Client: A phenylalanine sits on a loop of Peptidase M15, facing a 65-residue minibinder.

The target sequence is: MMNLSPHFTLEELTRSEIADRFNIDNAPKEQGILDNLKLLAEELENVRDLLNNPIRINSAYRCLSVNDKLGSKPTSAHTKGLAADLTCSGYGTPRDVVAAIARSNLEYDQVILEFDRWVHYAIAPKGEKPRKQKLIIDKNGTRPFA

The starting binder is: QNPFSKEILKKMVKAAKKMAKNNGEKFPKSLDPDNVDEEDFLDFLDSLFGDERDVLADYAMELSQ

Here is the predicted structure of the unmutated complex.
């Protein structure tokens, strides 16, 4: 098991029940994706420090085979190792978590409150300027947070 | 709920049903795309694996663009 950062491992950021069920190898094969996951883990440490509580990673990287099995387009930041879905119950609700991140100086590309149930946290690729988007996705569509 | 919200939920329930079928998972009879109860859908989302929920959220973003 490979530690990408003090609190986040490669196994945790590549865990997929769908991959396990269908015997798909969800290990990243490209160095670029591994580099992205290292950057993501480092940013998740900054999120953890902000919230001063452990973060639960619901999902992060999914390879294109898992993505295809789930019927999704290959455009998601999750397929590039640039996003994680998370909760932090020790800090508060997913809405509380998004609000804290939105008030911070963290260099996120996106932070999204999804269905009031979890937080999507995404970083920009190395060398690209983060958009710092703050969004809500739910039954009413996509709209700005705050 | 407004017509836009009902259309999004209808499409989300259809996508979730197809995903459950493809993955060999049970799908609740109470989640009817033609009569969606939002709270029942959210409870169903809580039951999914993280990568399943993530894909459905990506789809929701696509629908709202």
């Amino acid at each position: 098991m490979m530690n990408l950062s003090p609190h986040f491992t490669l196994e945790e950021l590549t865990r997929s029940e769908i991959a396990d069920r269908f015997n798909i190898d969800n290990a990243p094969k490209e160095q670029g994706i591994l580099d992205n996951l290292k950057l993501l883990a480092e940013e998740l440490e900054n999120v953890r420090d902000l919230l001063n509580n452990p973060i639960r990673i619901n999902s992060a990287y999914r390879c294109l085979s898992v993505n295809d099995k789930l019927g999704s387009k290959p455009t998601s930041a999750h397929t590039k190792g640039l996003a994680a879905d998370l909760t932090c119950s020790g800090y508060g609700t997913p809405r509380d978590v998004v609000a804290a991140i939105a008030r911070s100086n963290l260099e996120y590309d996106q932070v999204i409150l999804e269905f009031d149930r979890w937080v999507h946290y995404a970083i920009a690729p190395k060398g690209e300027k983060p958009r710092k988007q703050k969004l809500i996705i739910d039954k009413n569509g996509t709209r700005p947070f705050a | 709920q407004n017509p836009f919200s009902k259309e999004i939920l209808k499409k989300m329930v259809k996508a979730a049903k197809k995903m459950a079928k493809n993955n060999g998972e049970k799908f609740p009879k109470s989640l009817d795309p033609d009569n969606v109860d939002e709270e029942d859908f959210l409870d169903f989302l809580d039951s999914l694996f993280g990568d399943e929920r993530d894909v459905l959220a990506d789809y929701a973003m696509e629908l709202s663009q």

What surrounds that ring?

Consultant: That is the target's Phe115, with Arg117 and Trp118 nearby. Binder helix 2 lies against this patch, helix 1 reaches target Lys139, and helix 3 runs from target Ile18 past His78 and Asp85 to Thr142. All structures and binding changes here are computed, not measured.

Client: Would the Leu45Met mutant be a stronger or a weaker candidate for binding?

Consultant: Neither; it is predicted to be about equivalent. In helix 2, methionine keeps leucine's contact with target Phe115 and also reaches Trp118, for no evident benefit. Leu45 stays.

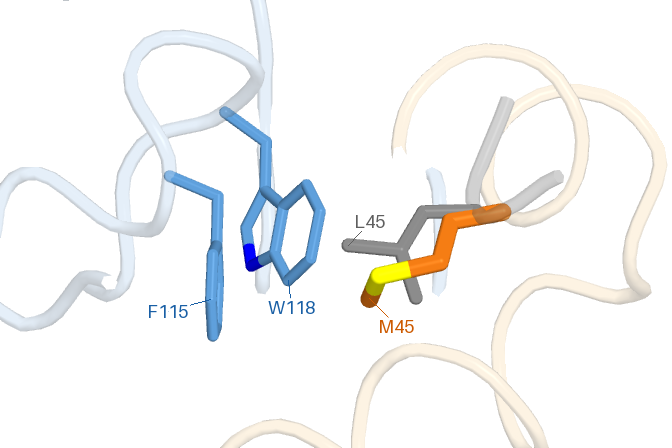
Leu45Met beside target Phe115 and Trp118, with the old side chain gray, the new one orange and target residues blue. Dashes in these pictures mark polar contacts in a single prediction; the description keeps to bonds found in a majority of the models.

Client: How would Phe4Lys + Glu52Gln + Asp54Ser change engagement with the target?

Consultant: It is predicted to strengthen engagement, and this becomes the working design. In helix 3, Asp54 paired with target Arg62 but sat near the acidic Asp85 and Glu114. Serine hydrogen-bonds to target Arg62, His78 and Asp85, plausibly relieving repulsion. Gln52 touches target Leu70 as well as Ile18, while Lys4 in helix 1 gives up contact with target Asn140. No single mutation can take the credit.

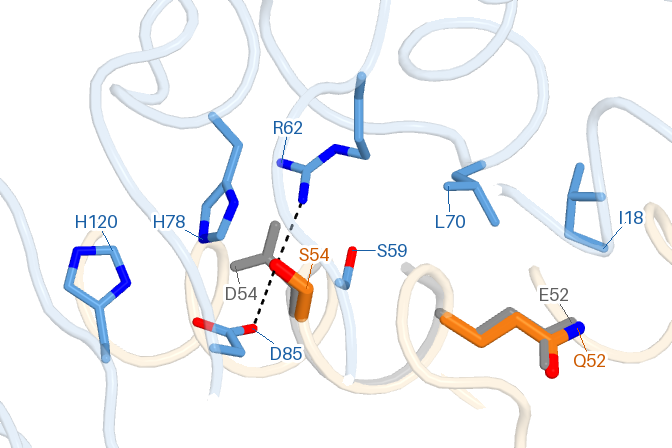
Asp54Ser and Glu52Gln, with target Ile18, Arg62, Leu70, His78 and Asp85.

Client: How would binding shift with Asn23Asp + Glu38Ser + Gln52Asp?

Consultant: It is expected to weaken greatly. Asp23 in helix 1 gains a salt bridge to target Arg21 but loses asparagine's hydrogen bonds. Ser38 in helix 2 lets go of target Lys139, and Asp52 adds hydrogen bonds to target Ser16 and the Ile18 backbone. The losses may outweigh the gains, but the mutations' effects cannot be separated.

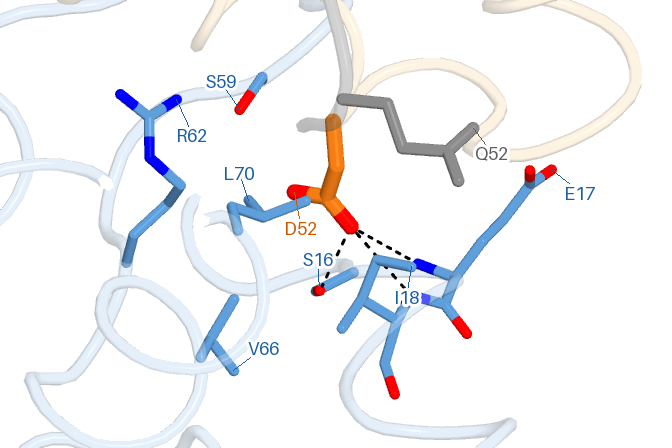
Gln52Asp, with target Ser16, Glu17, Ile18 and Leu70.

Client: Is Phe41Leu tolerated without loss of affinity?

Consultant: No, predicted affinity falls sharply. Phe41 in helix 2 rests against target Phe115, and with leucine no reliable bound arrangement emerges. The larger aromatic side chain may support both that contact and the binder's own core.

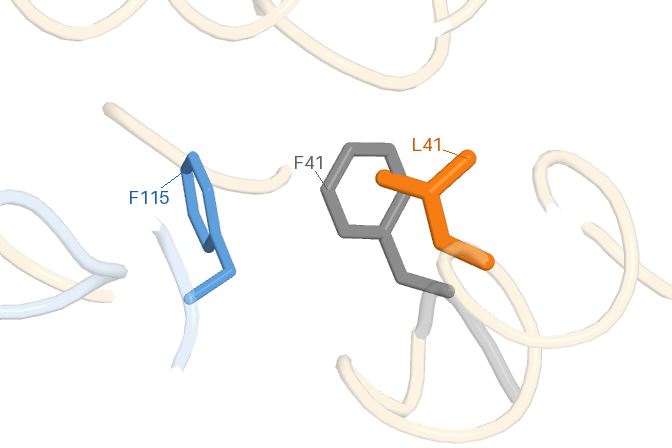
Phe41Leu, with target Phe115.

Client: Would Ala57Val make a stronger or a weaker candidate?

Consultant: Stronger, by prediction, so it joins the working design. Alanine in helix 3 touched target Glu114; valine reaches Phe115 too. Its extra methyl groups probably fill space beside the ring.

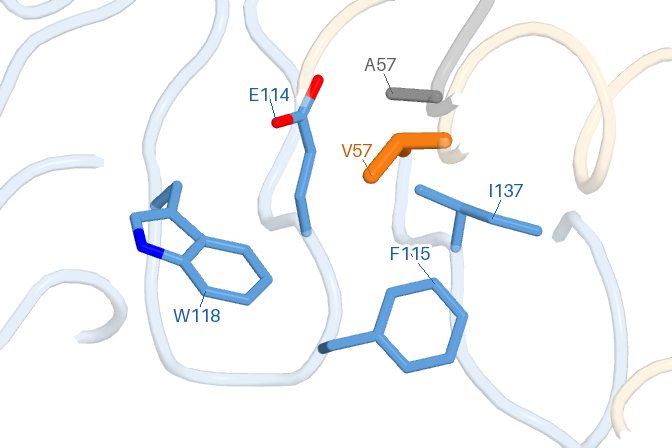
Ala57Val, with target Glu114, Phe115, Trp118 and Ile137.

Client: What would Glu38Asp do to engagement?

Consultant: It weakens modelled engagement severely. Glu38 lies against target Lys139 and forms a salt bridge with it, whereas the mutant cannot be placed with confidence. Aspartate keeps the charge but is one carbon shorter, suggesting that reach matters.

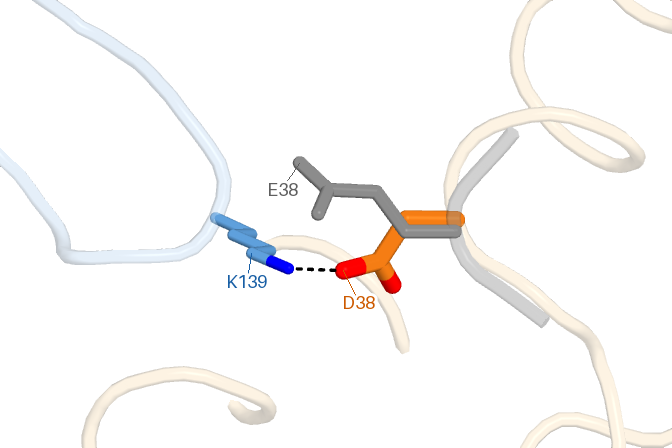
Glu38Asp, with target Lys139.

Client: How would binding shift if the binder took on Arg53Gln?

Consultant: It is not expected to shift appreciably. Either side chain leans from helix 3 onto target Trp118, so the positive charge seems dispensable. The working design keeps arginine.

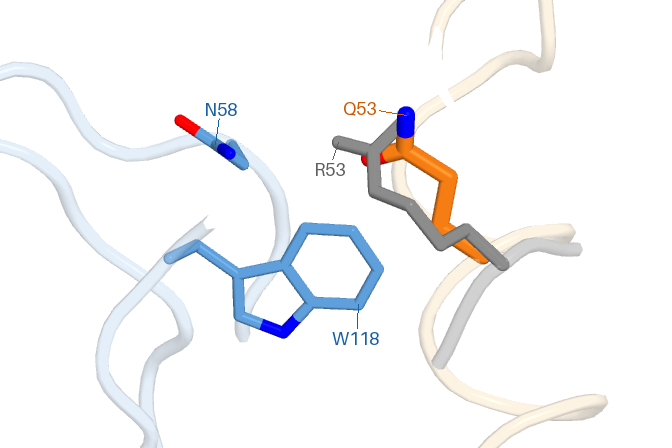
Arg53Gln, with target Asn58 and Trp118.

Client: Is Ile8Leu + Leu9Val + Asp46Gln tolerated?

Consultant: No, a large loss of affinity is predicted. In helix 1, Ile8 grazed the target loop around Lys139 and Leu9 touched that lysine. In helix 2, Asp46 formed a salt bridge with target Arg117 and a hydrogen bond with Trp118. Removing its charge is one possible cause, but the mutant gives no trustworthy complex to inspect.

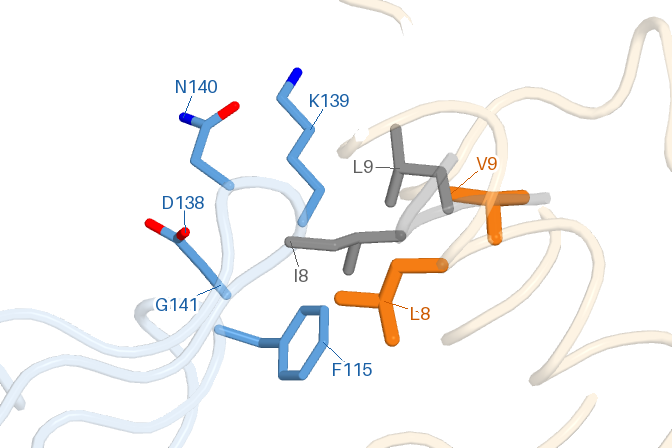
Ile8Leu and Leu9Val, with target Phe115 and Asp138 through Gly141.

Client: Would Ser64Tyr be a stronger or a weaker binder?

Consultant: Much weaker, the prediction says. Near the end of helix 3, serine hydrogen-bonds to target Thr142, including its backbone. Tyrosine bonds instead to the backbone of target Lys139 and Gly141, and binder Ala60 loses target Phe115. The bulky ring may displace this end of the helix.

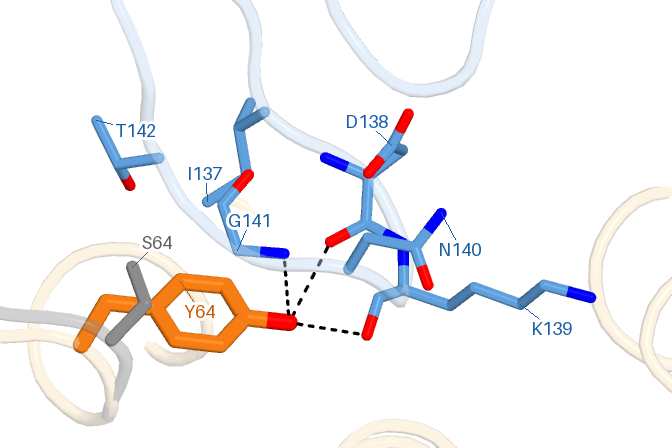
Ser64Tyr, with target Ile137 through Thr142.

Client: How would Asp46Met change engagement?

Consultant: Computed engagement drops steeply. Methionine touches target Arg117 and Trp118 but loses aspartate's salt bridge and hydrogen bond to them. Nonpolar contact apparently cannot replace an acid here.

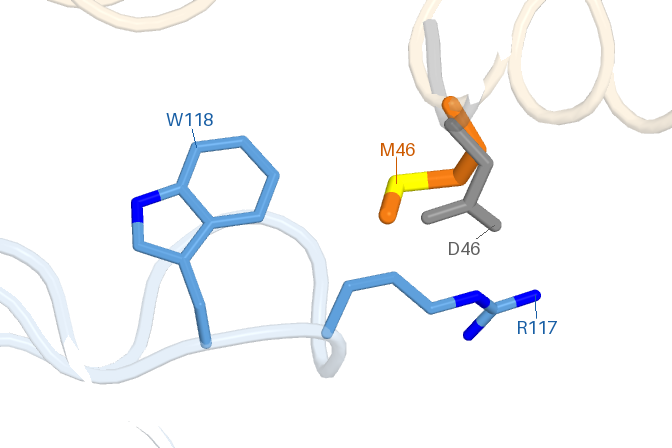
Asp46Met, with target Arg117 and Trp118.

Client: How would binding respond to Met12Gln?

Consultant: It is predicted to weaken greatly. From helix 1, glutamine keeps methionine's contact with target Phe115 and adds a hydrogen bond to the Asp138 backbone, but binder Glu38 loses its salt bridge to target Lys139. A polar amide probably suits the ring's surroundings poorly.

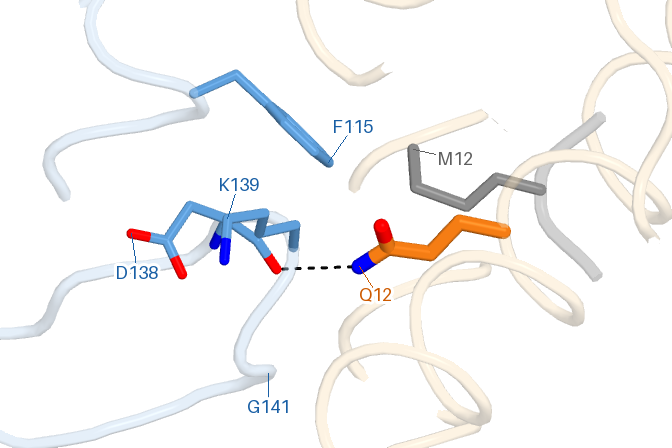
Met12Gln, with target Phe115, Asp138, Lys139 and Gly141.

Client: Is Asn2Asp tolerated without loss of affinity?

Consultant: Yes, with predicted affinity essentially unchanged. Asn2, in the binder's opening loop, only brushes target Asn140, and aspartate makes no lasting contact, so little seems at stake. Asn2 stays.

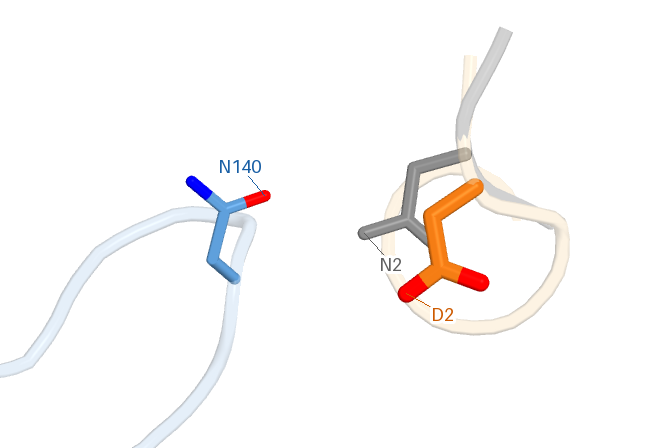
Asn2Asp, with target Asn140.

Client: Would Asp46Glu be a stronger or a weaker candidate?

Consultant: Neither; it is modelled as about equal, and aspartate stays. Glutamate loses the hydrogen bond to target Trp118 but retains the salt bridge to Arg117. Set beside the methionine result, this suggests that the charge is what counts.

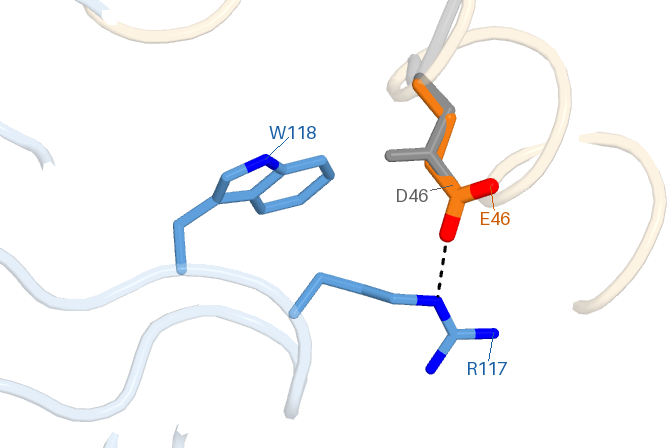
Asp46Glu, with target Arg117 and Trp118.

Client: How would Ile8Glu affect engagement?

Consultant: It is expected to weaken engagement a great deal. Isoleucine only skimmed the target loop, while glutamate touches target Gly141 and hydrogen-bonds to the Thr142 backbone. Elsewhere, binder Glu39 and Leu42 lose polar links to target Arg117. These mixed changes do not clearly explain so large a drop.

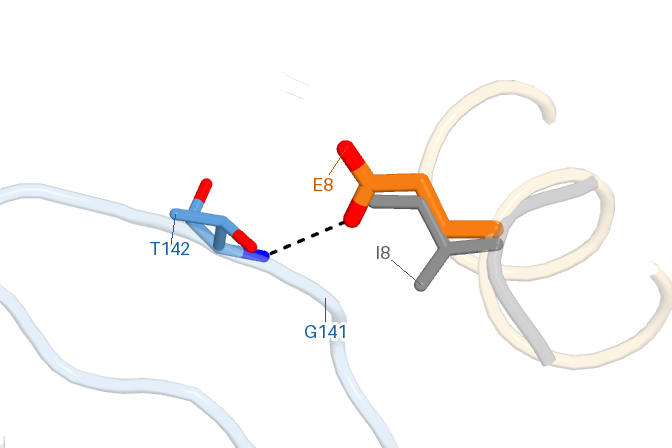
Ile8Glu, with the old binder laid onto the new pose beside target Gly141 and Thr142.

Client: How would binding shift with Glu25Gln + Gln52Met + Ser54Tyr?

Consultant: The prediction is far weaker binding. Gln25, in a binder loop, loses the salt bridge to target Arg21, while Met52 still touches target Ile18 and Leu70. Tyr54 trades serine's hydrogen bonds to target His78 and Asp85 for packing against Asn58, Ser59, Asp85 and Trp118. Crowding that polar site may contribute, though its share is unknown.

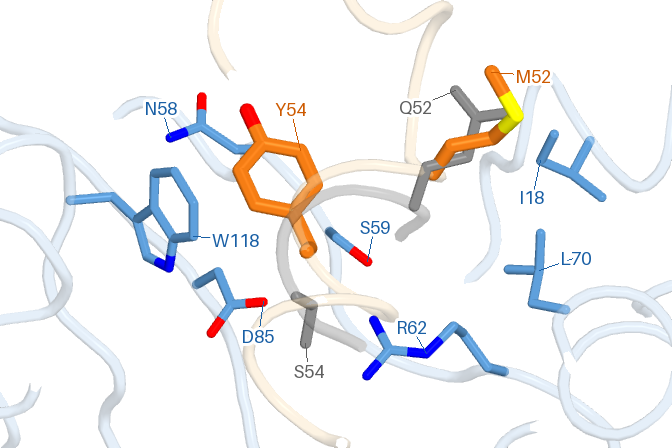
Ser54Tyr and Gln52Met, with target Ile18, Asn58, Ser59, Leu70, Asp85 and Trp118.

Client: Is Asp51Glu tolerated?

Consultant: Yes, and predicted affinity even improves, so it enters the working design. At the start of helix 3, aspartate hydrogen-bonded to target Ser16 and touched Leu70. Glutamate keeps both contacts and adds hydrogen bonds to the backbone of target Glu17 and Ile18. Its extra length probably brings the acid to those backbone amides, outweighing repulsion from the Glu17 side chain.

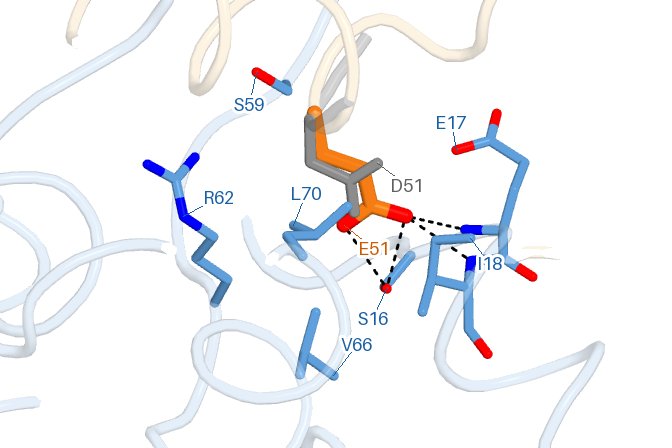
Asp51Glu, with target Ser16, Glu17, Ile18 and Leu70.

Client: Which design comes out best overall?

Consultant: The one carrying Phe4Lys + Asp51Glu + Glu52Gln + Asp54Ser + Ala57Val. It is predicted to bind far better than the start, with a confidently modelled interface.

Its sequence is: QNPKSKEILKKMVKAAKKMAKNNGEKFPKSLDPDNVDEEDFLDFLDSLFGEQRSVLVDYAMELSQ

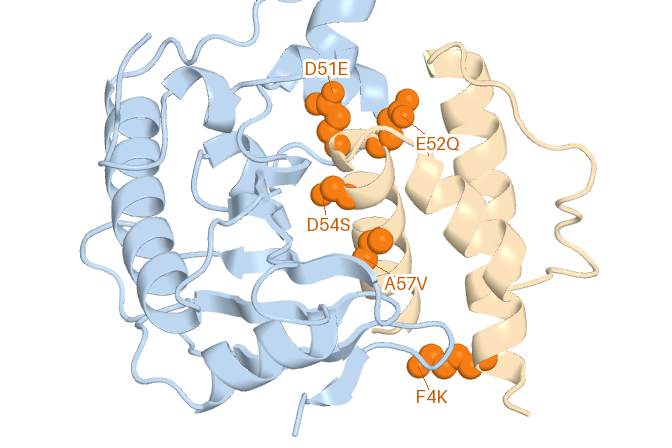
The final complex, with the target pale blue, the binder pale orange and side chains that differ from the start as orange spheres.

Client: So what does this target want from a binder?

Consultant: The predictions favor a nonpolar cluster around target Phe115, with methionine at binder position 12, phenylalanine at 41 and valine at 57. Around it, they favor acids of suitable reach: Glu38 for target Lys139, aspartate or glutamate at 46 for target Arg117, and Glu51 for the target backbone at Glu17 and Ile18. Small hydroxyl side chains appear to suit position 64, against target Thr142, and position 54, against target His78 and Asp85, although the evidence at 54 comes only from combined mutations.

Binder positions 2, 45 and 53 show some latitude. The predictions argue against shortening Glu38, replacing the ring at 41 with leucine, removing the charge at 46, placing a polar amide at 12 or an acid at 8, and putting a bulky ring at 64 or, less certainly, at 54.